# Designing a minibinder against the DNA-binding protein HU

A surface that mixes charged and nonpolar groups poses a chemical problem: a binder must cover the nonpolar ones without leaving charges buried and unpaired. Here that surface belongs to the DNA-binding protein HU of Ligilactobacillus salivarius. Every structure and binding outcome below is computed, not measured.

Target sequence: MVVETLNKADFVSKIAADNQITKKVAAEALEIVISGVKDVLAENKTLRLTGFATFETVYQEEHERKLGFTGETVTVPAGYRHKVKLAEKLKK

Starting binder, 86 residues: SSETEQAIEEGADDAAENIQNIVNGDGDDDDDEPVVDVPGKNPDASAAILIAAILVLLNILKNGGKKKKKKKDLKKDIVKIAKSFQ

Co-folded model of the target and the binder:
Amino acid sequence: MVVETLNKADFVSKIAADNQITKKVAAEALEIVISGVKDVLAENKTLRLTGFATFETVYQEEHERKLGFTGETVTVPAGYRHKVKLAEKLKK
Amino acid sequence: SSETEQAIEEGADDAAENIQNIVNGDGDDDDDEPVVDVPGKNPDASAAILIAAILVLLNILKNGGKKKKKKKDLKKDIVKIAKSFQ
Repeated sequence: MVVETLNKADFVSKIAADNQITKKVAAEALEIVISGVKDVLAENKTLRLTGFATFETVYQEEHERKLGFTGETVTVPAGYRHKVKLAEKLKK
Repeated sequence: SSETEQAIEEGADDAAENIQNIVNGDGDDDDDEPVVDVPGKNPDASAAILIAAILVLLNILKNGGKKKKKKKDLKKDIVKIAKSFQ
């Protein structure tokens, strides 16, 4: 059985219904939050949303990575990587 | 934009693999924090992918049980959600 996945529009409709607000208001709120996350990551910062998730930014030195199917290596330039971890409370 | 959408496709592959490993582990979850990890070359794409990955993970966890998930299916879901944020 395939687990149903909500896209942005489905999520907006759920938020609107659950909070008794219009879809327009819910969509605007969601876009503001998403934009905030984008801005934090563009600044290569870490965002800790306690009880929800932590968005981490880690600087990674230049290194080589093996391609799994061929064993060939590629050089990965130094740069930032972005990670997310769910809060433990949400895993129940 | 086309560049952001391409970055989403590429990064979603990594995110799908991370989620597959989290969900399809042998039931022996490390106490290390499971993480979704994507390249930072395009921050807009990274944010979209990570948020999409959270939603996919929460949906899987809500439905309980460790059920095998194909990487291709996970990637498809992540890409669809992430592109909707653009």

In the starting model, the binder's strand pairs with a target strand, while helices 2 and 3 lie against largely nonpolar side chains. Each variant is made from the running best and compared with it. Residues belong to the binder unless assigned to the target.

## 1. V35W

With V35W, affinity is predicted to increase. In the loop before the strand, valine touches target K83 and K85; tryptophan keeps these and reaches target E56 and V84. Its broad ring plausibly covers more of the sheet, although D37 loses its salt bridge to target K83. The edit is carried forward.

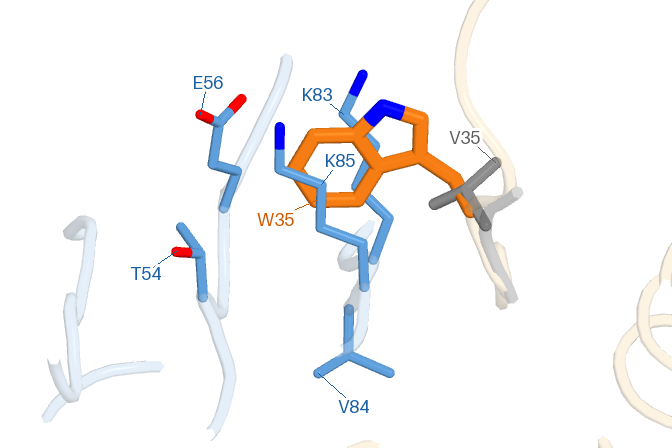
V35W beside target T54, E56, K83, V84 and K85, with the old side chain gray, the new one orange and target residues blue. Throughout, dashed lines are the polar contacts of just the one model drawn; a bond that most other predictions lack is treated as absent in the text.

## 2. D31E

D31E registers as a probable neutral change for affinity. Neither acid makes a lasting target contact from this loop position, and the running best stands.

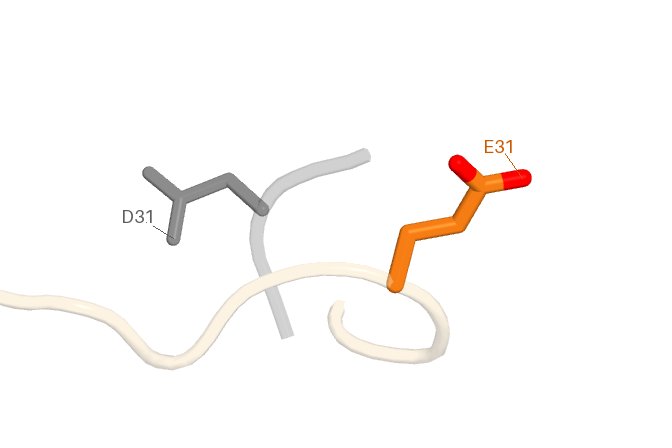
D31E, with the old binder laid onto the new pose and no target residue close enough to draw.

## 3. L50F/I81L

Following L50F/I81L, the complex shows severely impaired predicted binding. L50 in helix 2 nestles among target F55, H82, K83 and V84, whereas I81 in helix 3 only grazes target L6. Phenylalanine may crowd the pocket, but the variant cannot be placed reliably and neither edit is tested alone. Both are dropped.

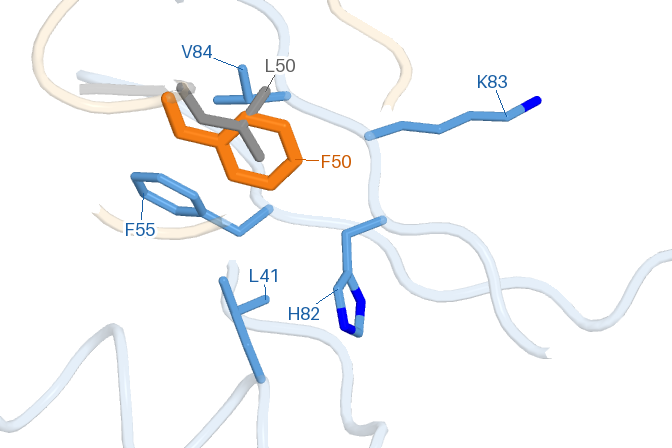
L50F with target L41, F55, H82, K83 and V84.

## 4. D37F

The D37F variant is modelled as a weaker binder. This strand residue still lies against target R81 and K83, but its salt bridge to that arginine disappears, as does the one from D14 in helix 1. The ring seems a poor replacement for a polar partner and is not kept.

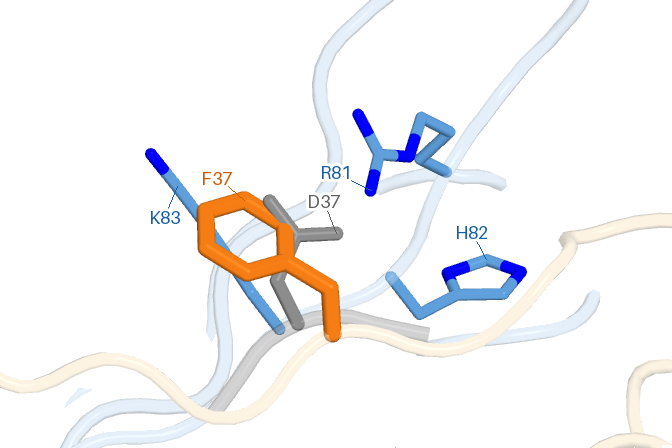
D37F with target R81, H82 and K83.

## 5. G40D/L50A

For G40D/L50A, computed affinity falls far below the running best. G40, just beyond the strand, forms a backbone hydrogen bond with target Y80. Aspartate could strain this loop, and alanine could leave the L50 pocket underfilled. With no dependable pose, the causes remain unresolved, and both edits are discarded.

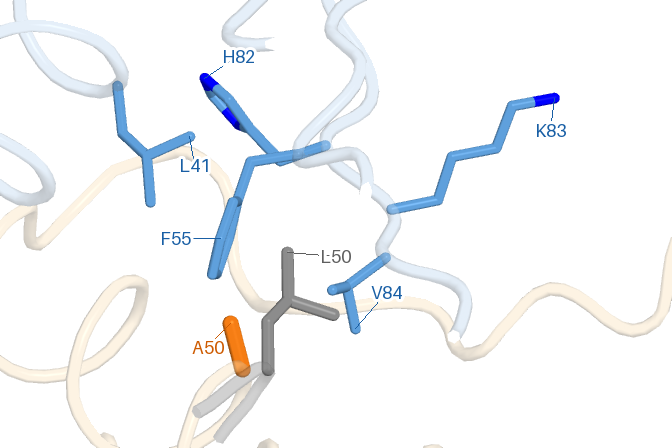
L50A with target L41, F55, H82, K83 and V84.

## 6. E33H/S84A

With E33H/S84A, affinity is expected to decrease. Histidine forfeits the loop's salt bridge to target K85. In helix 3, alanine touches target K8 but loses serine's hydrogen bond to that residue's backbone and its contact with target N7. Either loss could matter, and neither edit is retained.

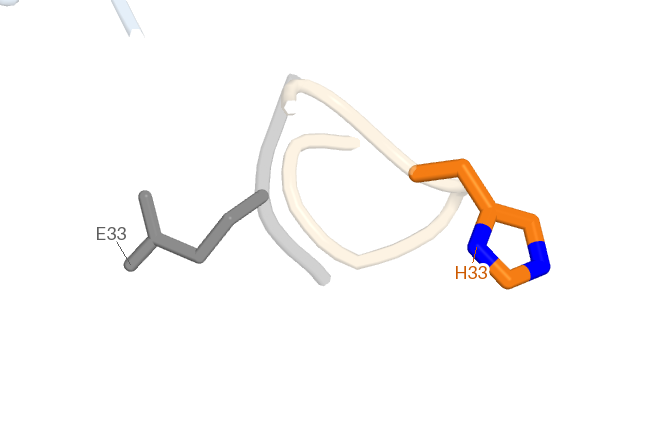
E33H, with the old binder laid onto the new pose and no target residue near enough to show.

## 7. P39W

P39W signals a probable loss of affinity. Proline at the strand's end only brushes the target, whereas tryptophan reaches target Q60, H63, V76 and R81. However, D14 loses its salt bridge to target R81, and V38 its side-chain contact with target H82. The ring may disturb its neighbours, so proline stays.

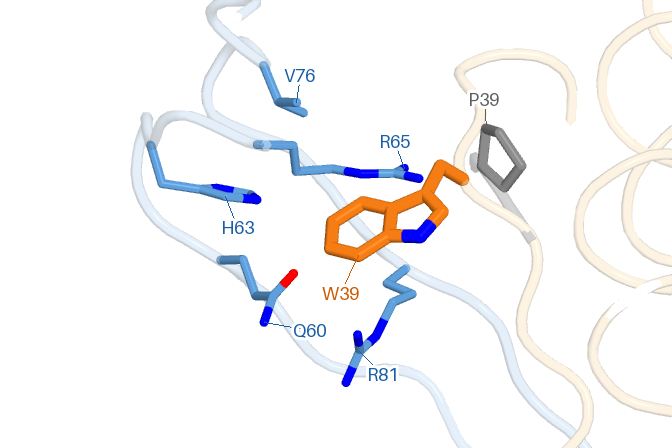
P39W with target Q60, H63, R65, V76 and R81.

## 8. P43L

Following P43L, the complex shows improved predicted binding. Both side chains touch target L41 and A42 from the start of helix 2. Nearby, D44 now forms a salt bridge with target K38, while A47 and I51 lose touch with target V37. Leucine may reseat the helix favorably, and it joins the running best.

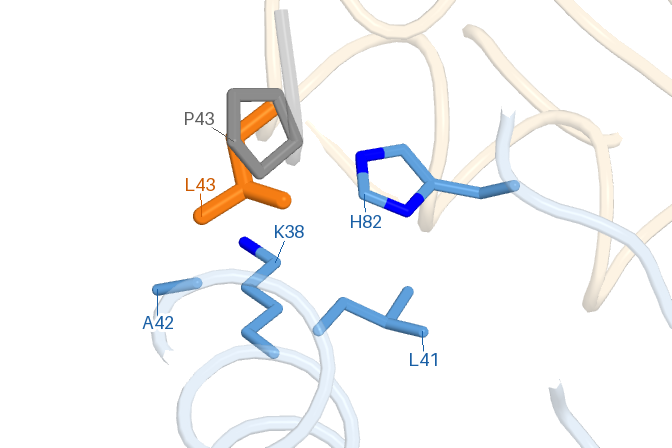
P43L with target K38, L41, A42 and H82.

## 9. P34D/D37S

The P34D/D37S variant is modelled as a stronger binder. Where the loop proline made only glancing contacts, aspartate forms a salt bridge with target K91, despite lying near the like charge of target E88. Serine exchanges the salt bridge to target R81 for hydrogen bonds. Position 37 thus appears to tolerate losing its charge if it stays small and polar. Both edits are kept, with credit undivided.

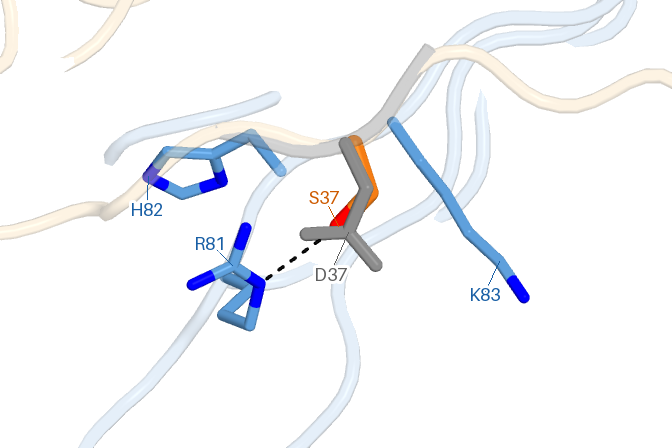
D37S with target R81, H82 and K83.

## 10. D34E/N63V

For D34E/N63V, computed affinity stays level with the running best. The longer acid pairs with target K85 as well as K91, but remains near target E88. Valine in helix 2 rests against target V3, which asparagine only skims. These additions bring no evident net benefit and are set aside.

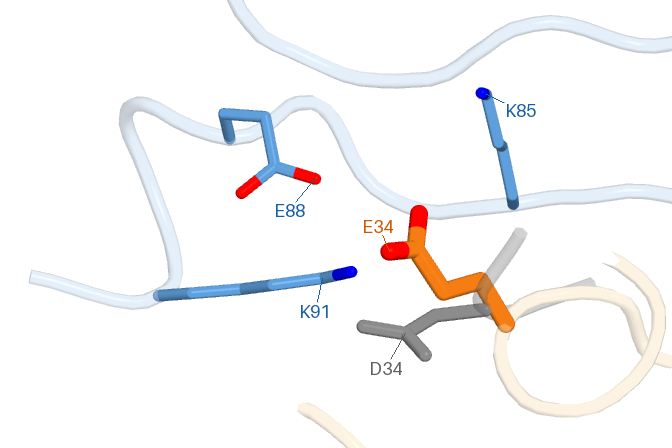
D34E with target K85, E88 and K91.

## 11. S46N/L58W

With S46N/L58W, affinity is predicted to drop sharply. Asparagine adds a hydrogen bond to target H82, and tryptophan extends from target L86 to L90. Yet elsewhere in helix 2, I54 loses target F55 and L57 loses target L86. The added bulk may displace the helix, though neither edit can be singled out. Both are rejected.

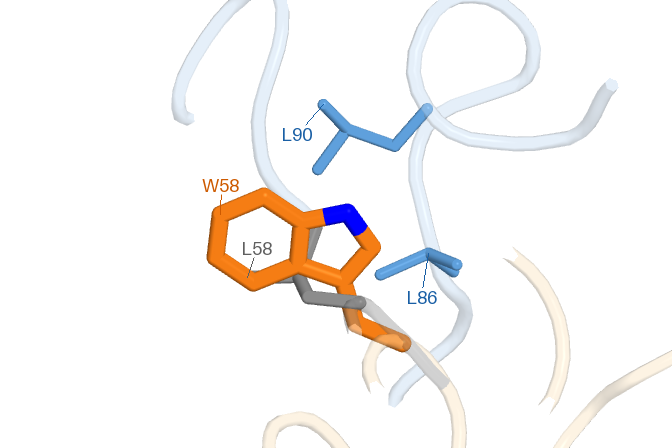
L58W with target L86 and L90.

## 12. D77Q

D77Q registers as unlikely to alter affinity. In helix 3, glutamine hydrogen-bonds to target T5, which aspartate scarcely reaches. Such a bond may merely replace one to water, and the running best is unchanged.

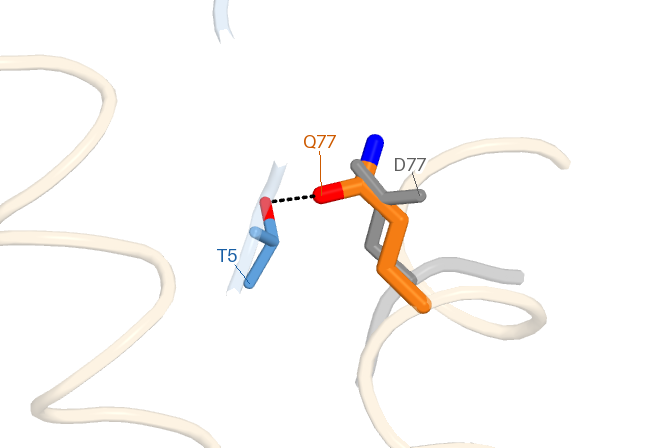
D77Q with target T5.

## 13. D31E

Following D31E on the updated binder, the complex shows essentially unchanged predicted binding. This time glutamate forms a salt bridge with target K85, where aspartate has no steady partner. An ion pair from a flexible loop may be worth little, and aspartate remains.

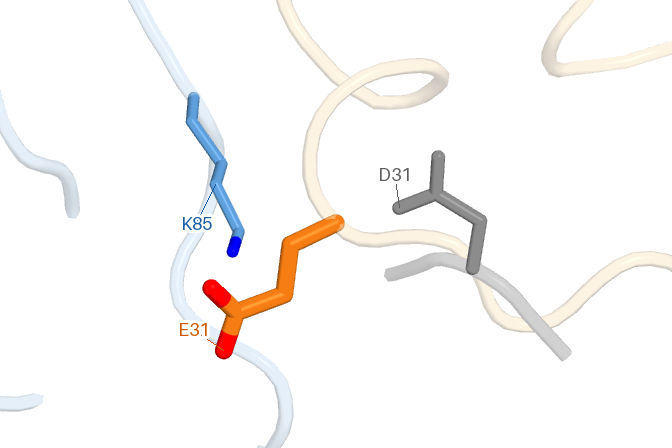
D31E beside target K85, with the old binder laid onto the new pose.

## 14. L43F/F85G

The L43F/F85G variant is modelled as a much weaker binder. F43 keeps target L41 and A42 but loses K38. Near the end of helix 3, glycine gives up phenylalanine's contacts with target K8 and I34, and may also loosen the helix. The edits' shares are unknown, and neither is adopted.

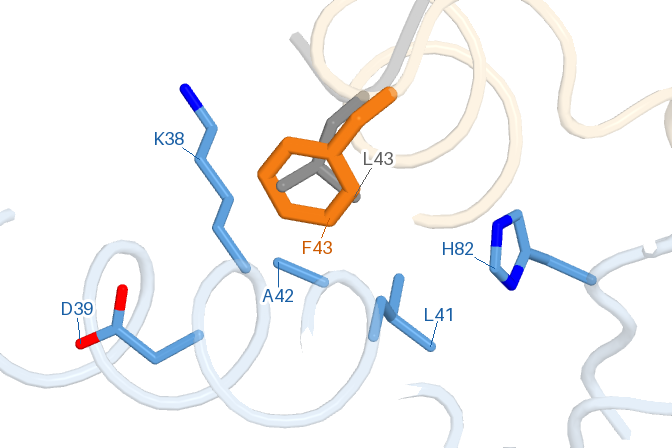
L43F with target K38, D39, L41, A42 and H82.

## 15. D77Q/I81T

For D77Q/I81T, computed affinity rises above the running best. Isoleucine lies against target T5 and N7; threonine instead touches target L6 and hydrogen-bonds to its backbone. Q77 and N59 also settle against that leucine. Since D77Q alone is neutral, the gain likely comes from threonine, by itself or with glutamine. Both are carried forward.

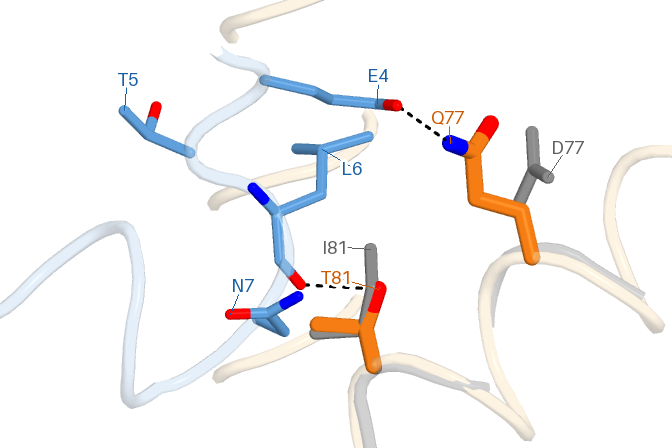
I81T and D77Q with target E4, T5, L6 and N7.

## 16. F85M

With F85M, affinity is expected to decline. Methionine retains target K8 but loses I34, while N59 and Q77 part from target L6. The rigid aromatic ring probably seats helix 3 better than a flexible chain does, so phenylalanine stays.

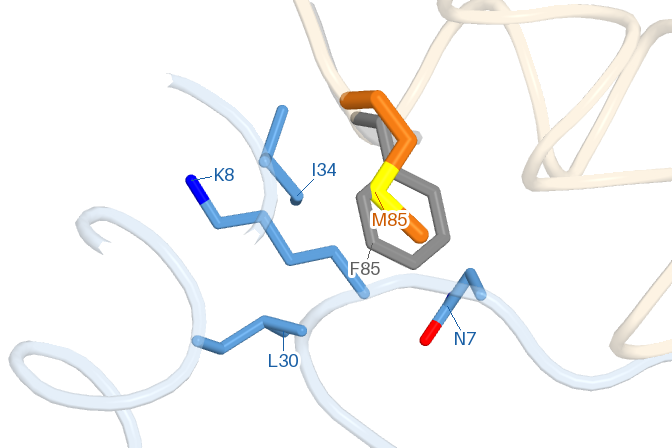
F85M with target N7, K8, L30 and I34.

## 17. L57I

L57I looks neutral for predicted affinity. Both isomers contact target L86 from helix 2, suggesting that branching matters little here. Leucine is retained.

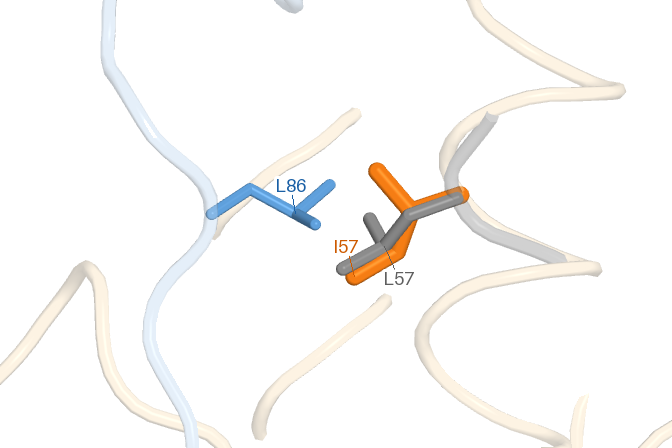
L57I with target L86.

## The resulting design

The best design combines P34D/V35W/D37S/P43L/D77Q/I81T. It has a confidently modelled interface and is predicted to bind far better than the starting design.

Final sequence: SSETEQAIEEGADDAAENIQNIVNGDGDDDDDEDWVSVPGKNLDASAAILIAAILVLLNILKNGGKKKKKKKDLKKQIVKTAKSFQ

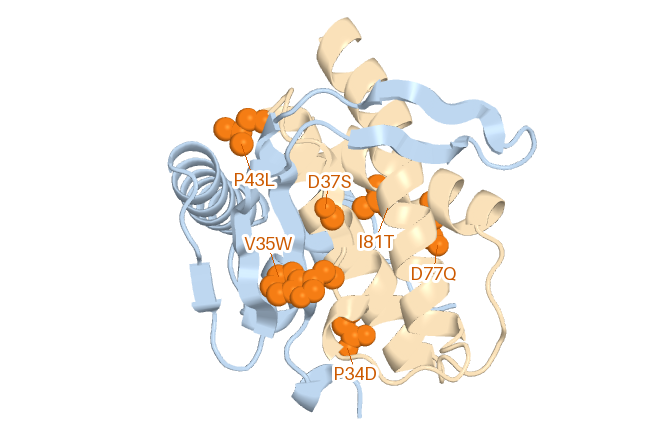
The whole final complex, with the target pale blue, the binder pale orange and side chains that differ from the start as orange spheres.

## What this target wants

The predictions favor a paired strand beside a closely fitted nonpolar helix. V36, V38 and G40 form backbone hydrogen bonds with target V84, H82 and Y80. Aliphatic L50, I54, L57 and L58 cover the patch around target F55, V84 and L86. Around this core, the models prefer a broad ring at 35, leucine at 43 and phenylalanine at 85.

Polar groups appear useful in specific places: an acid at 34 together with serine at 37, threonine at 81 alongside Q77, and the retained D14 and D44 facing target R65/R81 and K38 respectively.

The predictions disfavor large rings at 37 and 39, and methionine at 85. Resizing L50 or enlarging L58 looks risky, although each is tested only alongside another edit. An extra peripheral salt bridge or hydrogen bond does not by itself promise higher predicted affinity.